Binder design against a Marinilabiliaceae response regulator

The target is a response regulator from Marinilabiliaceae, possibly a single domain of it.

Target sequence: MTVHIISEDQVFITIIHRLLINRFGKVKYTKSRSFNEVKLMSENSVYDVILLDKFIAGTAPFELLSFLRNKKNILTPIFYFTINELDEVRALEVGANKVIIKPFVPSDLMDEVQLLNSNA

Starting binder sequence: SLLEQYRRAENPEVRVYLFMREIADRPIAGTISRADFERGWELGERFLDGDPSITREDFEEVLDEILAQ

Folding the sequences together gives this model.
Amino acid sequence: MTVHIISEDQVFITIIHRLLINRFGKVKYTKSRSFNEVKLMSENSVYDVILLDKFIAGTAPFELLSFLRNKKNILTPIFYFTINELDEVRALEVGANKVIIKPFVPSDLMDEVQLLNSNA
Amino acid sequence: SLLEQYRRAENPEVRVYLFMREIADRPIAGTISRADFERGWELGERFLDGDPSITREDFEEVLDEILAQ
Repeated sequence: MTVHIISEDQVFITIIHRLLINRFGKVKYTKSRSFNEVKLMSENSVYDVILLDKFIAGTAPFELLSFLRNKKNILTPIFYFTINELDEVRALEVGANKVIIKPFVPSDLMDEVQLLNSNA
Repeated sequence: SLLEQYRRAENPEVRVYLFMREIADRPIAGTISRADFERGWELGERFLDGDPSITREDFEEVLDEILAQ
């Protein structure tokens, strides 16, 4: 399984990475901590899922999500993480496949990621 | 607050996530000893790894020590 984690939150990244390893074993992941890092990524990189945290410094709301969907036309499933449940409708409209409200249930999140593999 | 959310959370996995969030910024702010941070973080990691011996009381003991400072 190959995962792209986009977040400035090292605690989030650490916990997610541990959860992924515990559920799936072999996990390759890339982390991007800024919009510039996302822009510099190779377009040849292929991921099973993108885990996108809302809060990236210097970005407008949903800007990074729109960049991935509308500028880069990436078809990879995107899970969008936010503390604000009011974001859910707008994030889905912009292109998220799932919106995860923090705090989340770790096992439920891993079940959702596993369903992506089942449907592939 | 994260501490209030932690205490209200009924799901054990959510509580552990919130506990780890609560202690994560305390070393920089100087509001936790290194020993208490390492103990609390390890409890969180062991719980998330599926260690059945980790209980809610283990987290409360660390939290009590942190708040007594």

Every structure and binding outcome here comes from computation rather than experiment.

Problem 1. What does E13Y+E45G, in the binder's second and third helices, do to the starting design? Solution. The pair is predicted to impair binding. It removes negative charges and puts a flexible glycine in a helix, but neither design can be placed reliably on the target, so contacts cannot explain the result. The starting design stays.

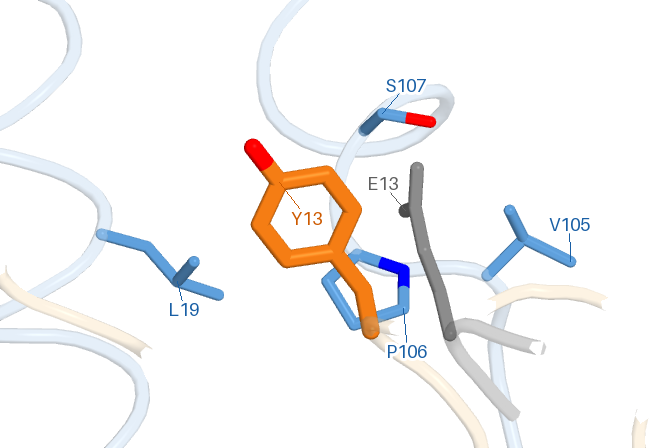
E13Y near target L19, V105, P106 and S107, with the old side chain gray, the new one orange and target residues blue. In every panel, a dashed line is a polar contact in that particular model; the discussion ignores those that don't recur across predictions.

Problem 2. How does R21K+P52R, in the second helix and a loop, compare with the start? Solution. The calculation favors this candidate, which becomes the best design so far. A well-defined complex emerges, with binder K21 forming a salt bridge to target D9 and resting against target V11. Lysine suits this spot, offering a charged tip on a nonpolar stem. Binder R52 makes no lasting contact, though it could act indirectly, so the credit cannot be divided.

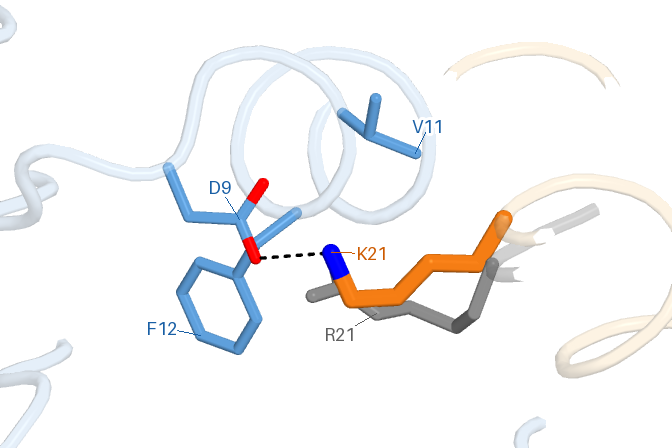
R21K beside target D9, V11 and F12.

Problem 3. What follows from Y17R+K21L, both in the second helix? Solution. The candidate is predicted to destabilize the complex severely and is dropped. Binder Y17 lies against target I15 and F104, a nonpolar patch probably ill suited to arginine, and leucine cannot reproduce the salt bridge from K21 to target D9. Either change could explain why the model no longer settles on a binding arrangement.

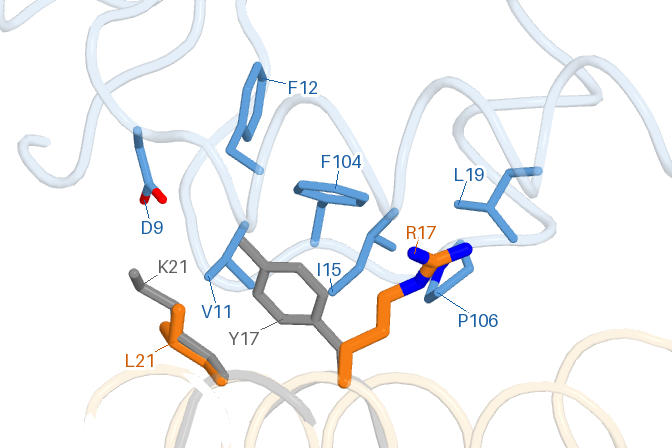
Y17R+K21L laid onto the earlier design's pose, with target D9, V11, F12, I15, L19, F104 and P106.

Problem 4. How does E13Y fare alone, on the best design so far? Solution. It is strongly disfavored by the calculation, and E13 stays. This glutamate rests on target V105 and P106 and hydrogen-bonds to the backbone and side chain of target S107. With tyrosine, no reliable placement remains, probably because the bulky ring cannot reproduce the carboxylate's bonding geometry.

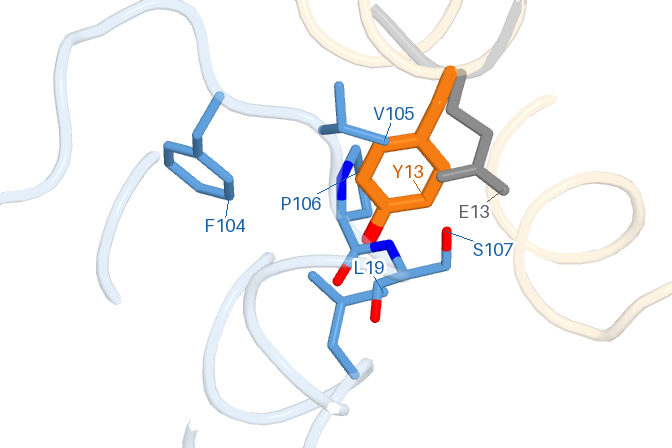
E13Y laid onto the earlier design's pose, near target L19 and F104 through S107.

Problem 5. What happens with E45K in the third helix? Solution. Binding is predicted to be impaired, so E45 is retained. The glutamate lies along target R18 and forms a salt bridge with it. Lysine presumably turns that attraction into repulsion, and the binder's position becomes uncertain.

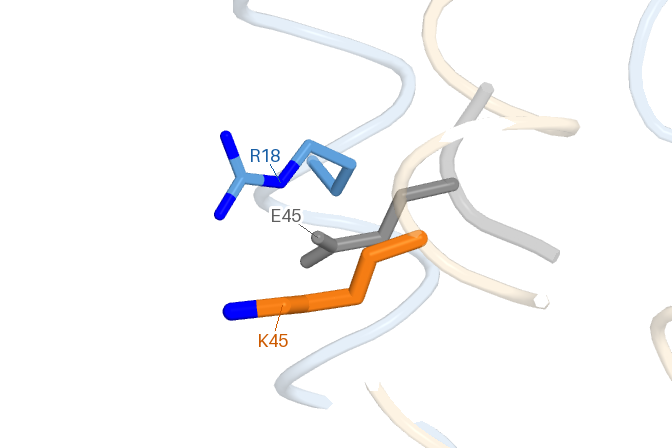
E45K beside target R18.

Problem 6. What is the effect of N11A+D49E, in a loop and the third helix? Solution. The calculation heavily disfavors the pair, and it is set aside. Binder N11 touches target V105, while binder D49 makes a salt bridge with target R18 and a hydrogen bond with target N22. The candidate has no dependable docking arrangement. Alanine offers less surface, and glutamate keeps the charge but may overshoot its partners; either could be responsible.

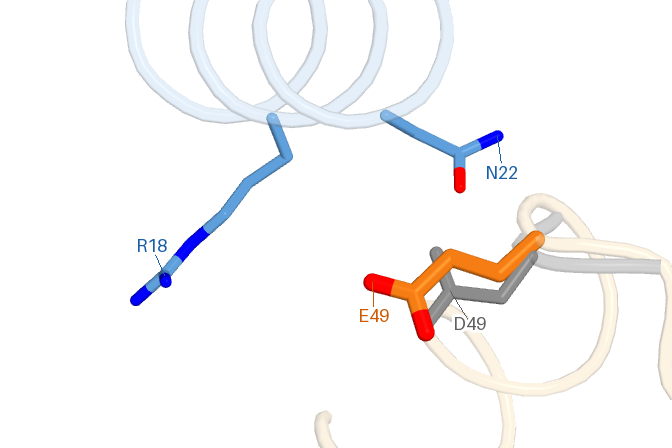
D49E beside target R18 and N22.

Problem 7. How does the loop replacement N11H fare? Solution. It is predicted to stabilize the complex and is carried forward. Like asparagine, histidine leans on target V105, perhaps offering a broader face. Elsewhere, binder A24, W41 and L48 lose their packing against target V11, T14 and P106, respectively, so the contacts do not readily explain the gain.

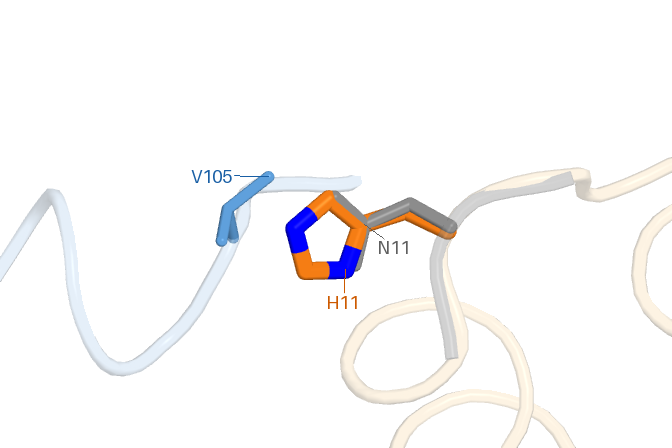
N11H beside target V105.

Problem 8. What does A9I do in the same loop? Solution. The replacement is predicted to impair binding and is not kept. Neither residue holds a contact with the target. Binder A24 regains packing against target V11, while binder M20 loses it against target I15. The branched side chain may disturb the loop, but this exchange of contacts gives no clear cause.

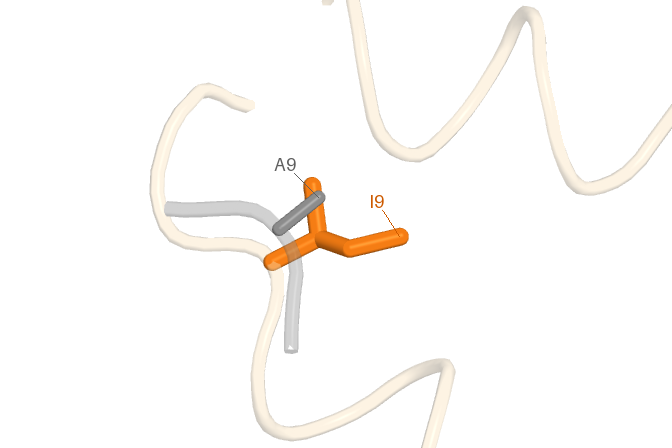
A9I, with no target residue close enough to draw.

Problem 9. What comes of L67E in the fourth helix? Solution. Predicted binding is essentially unchanged, and L67 stays. Neither leucine nor glutamate engages the target, which probably explains why such a different side chain matters so little.

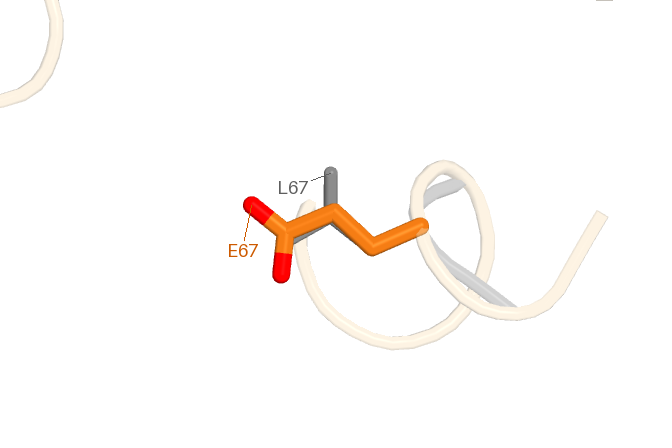
L67E, with no target residue within drawing range.

Problem 10. How does A9I+A24G, in the loop and second helix, compare? Solution. The pair is predicted to destabilize the complex greatly and is discarded. Binder A9 has no persistent contact and A24 only grazes target V11, yet the candidate cannot be placed with confidence. A9I is already disfavored alone, and glycine may loosen the helix, but its own effect is not isolated.

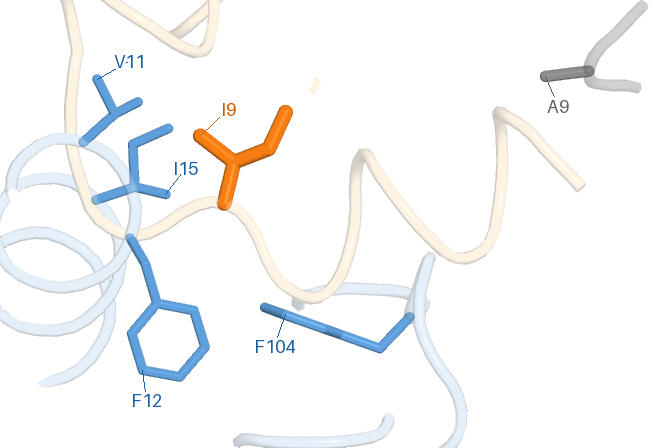
A9I laid onto the earlier design's pose, with target V11, F12, I15 and F104.

Problem 11. What does I23V do in the second helix? Solution. The calculation has no real preference, so I23 remains. Both side chains are nonpolar and branched, and neither keeps in touch with the target. Binder A24 and W41 pick up packing against target V11 and T14, respectively, without a discernible benefit.

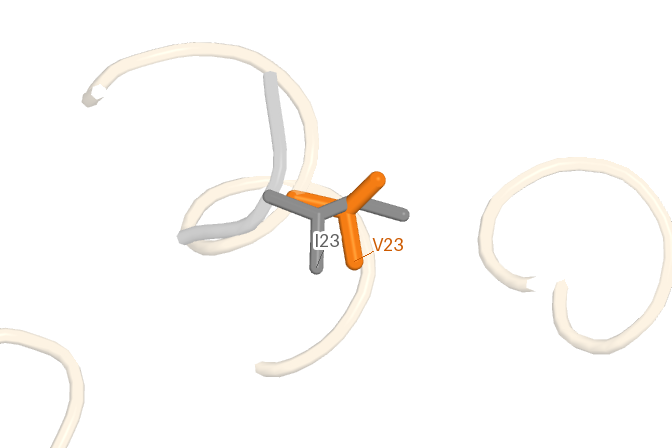
I23V, with no target residue near enough to show.

Problem 12. What results from A24G+D36L, in the second and third helices? Solution. This candidate is predicted to improve binding, and both replacements are carried forward. Binder G24 merely brushes target V11, as alanine does, and position 36 stays out of contact. Binder Y17 now also reaches target P103, which suggests a subtle reseating of the helix. Neither replacement can be credited alone, but G24 is evidently acceptable in this setting.

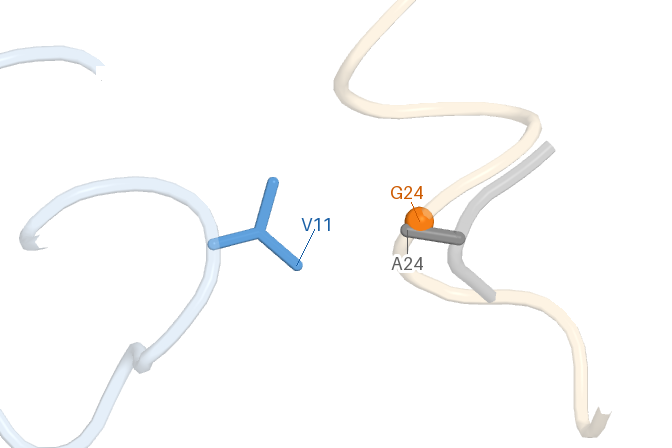
A24G beside target V11.

Problem 13. How does K21V+L48S, in the second and third helices, fare? Solution. It is predicted to impair binding sharply and is dropped. Valine cannot form the salt bridge that binder K21 makes with target D9. Small, polar serine is a poor substitute for binder L48, which at this stage nestles against target L19 and P106. Either loss could explain why no convincing complex forms in the model.

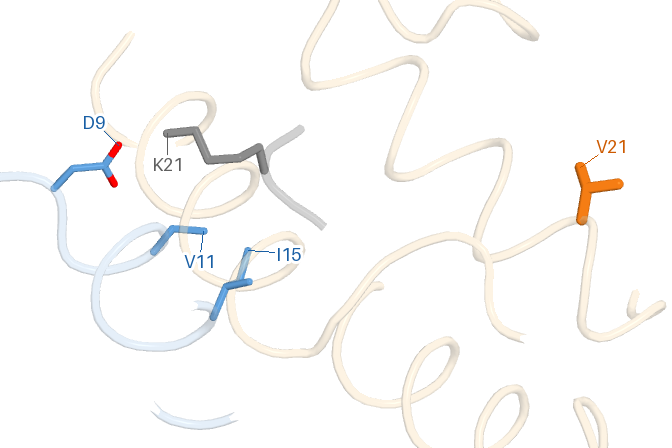
K21V laid onto the earlier design's pose, with target D9, V11 and I15.

Problem 14. What is the effect of P27L in the second helix? Solution. The calculation favors it, and it joins the best design so far. Neither residue has a sustained target contact, and binder M20 loses its packing against target I15, so contacts do not account for the gain. Leucine restores the backbone NH that proline lacks and may steady the helix.

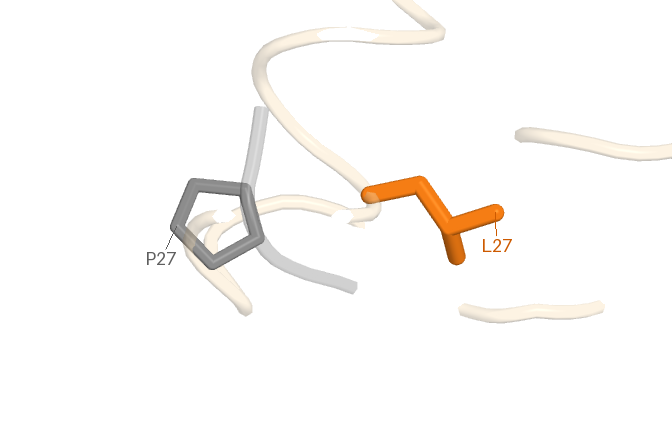
P27L, with the old binder laid onto the new pose and no target residue close enough to draw.

Problem 15. What happens with K21R+G24A, which restores the starting residues at both positions? Solution. The pair is predicted to destabilize the complex markedly, so K21 and G24 stay. Arginine keeps the salt bridge to target D9 and the contact with target V11, and alanine now packs against that valine too. However, binder W41 loses its packing against target V11, and binder E45 its packing against target R18. Even relief of the like-charge approach between binder D25 and target D9 does not compensate. The larger side chains may nudge the third helix away, though neither is tested alone.

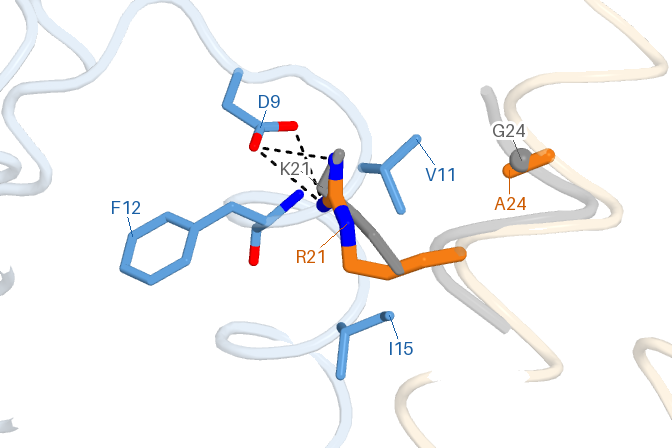
K21R+G24A with target D9, V11, F12 and I15.

Problem 16. What does Y17Q+L48A do, in the second and third helices? Solution. The calculation strongly disfavors it, and both existing residues remain. Binder Y17 covers target I15, P103 and F104, and binder L48 covers target L19 and P106. Glutamine and alanine offer much less nonpolar surface, which probably explains why the binder's placement becomes unreliable, although their shares are unknown.

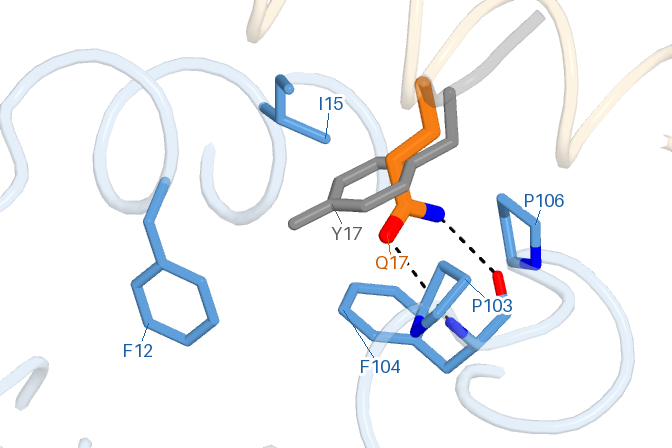
Y17Q with target F12, I15, P103, F104 and P106.

Problem 17. How does the loop reversion H11N compare? Solution. Predicted binding hardly changes, and H11 is kept. Both residues sit against target V105. The advantage of histidine in candidate 7 does not reappear, so it may depend on the rest of the sequence.

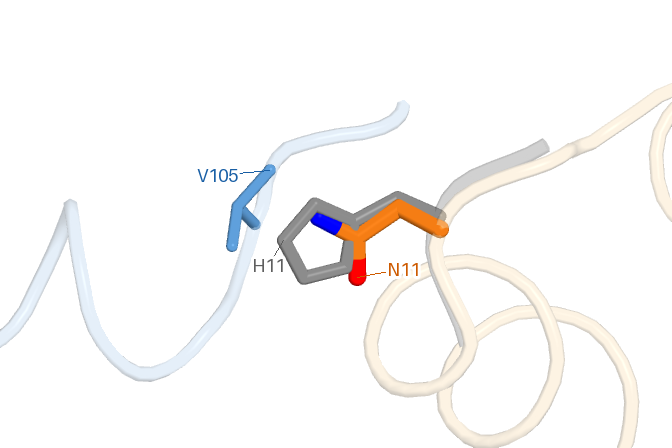
H11N beside target V105.

Problem 18. What follows from L48Y in the third helix? Solution. The calculation finds it roughly neutral, and L48 stays. Tyrosine lies against target L19 and P106 just as leucine does, while binder Y17 loses touch with target P103. This patch appears to accept either an aromatic or an aliphatic side chain of substantial size.

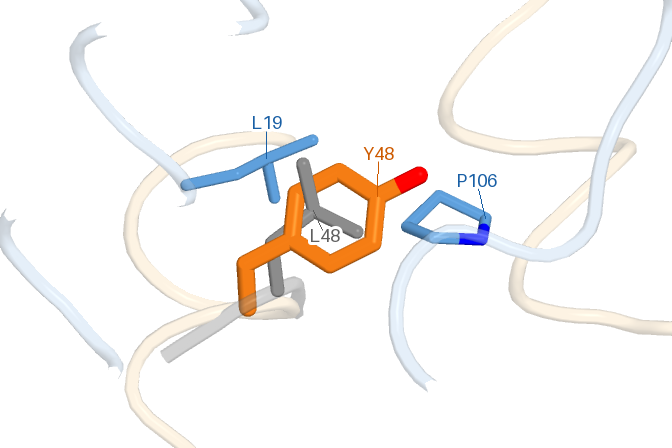
L48Y beside target L19 and P106.

The best design overall is candidate 14, which carries N11H+R21K+A24G+P27L+D36L+P52R. It is predicted to bind far better than the start, with a confidently modelled interface.

Final binder sequence: SLLEQYRRAEHPEVRVYLFMKEIGDRLIAGTISRALFERGWELGERFLDGDRSITREDFEEVLDEILAQ

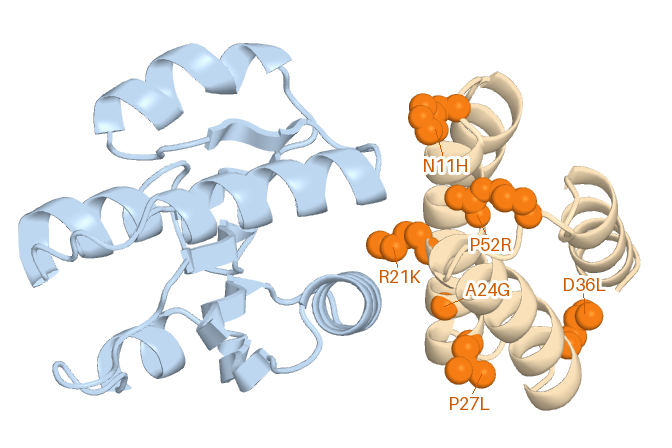
The whole final complex, with the target pale blue, the binder pale orange and side chains that differ from the start as orange spheres.

What does this target want from a binder? The predictions favor nonpolar coverage by the binder's second and third helices. Binder Y17 lays an aromatic ring against target I15, P103 and F104, and binder W41 covers target V11, T14 and I15. Binder position 48 takes leucine or tyrosine against target L19 and P106. Binder V14 and L18 add packing at target P103, while V14 and either histidine or asparagine at binder position 11 meet target V105. V14, L18 and W41 are never varied, so their importance is inferred from contacts alone.

Around this surface, the predictions favor matched polar partners: binder E13 for target S107, K21 for target D9, E45 and D49 for target R18, and D49 also for target N22. Binder D25 remains near the like charge of target D9, with no replacement tested. Leucine is favored over proline at binder position 27, despite making no steady contact.

The predictions argue against E13Y, E45K and A9I, each disfavored alone. They also caution against losing the ring at binder position 17, replacing K21, shrinking L48, or making N11A+D49E, though that evidence comes only from paired replacements.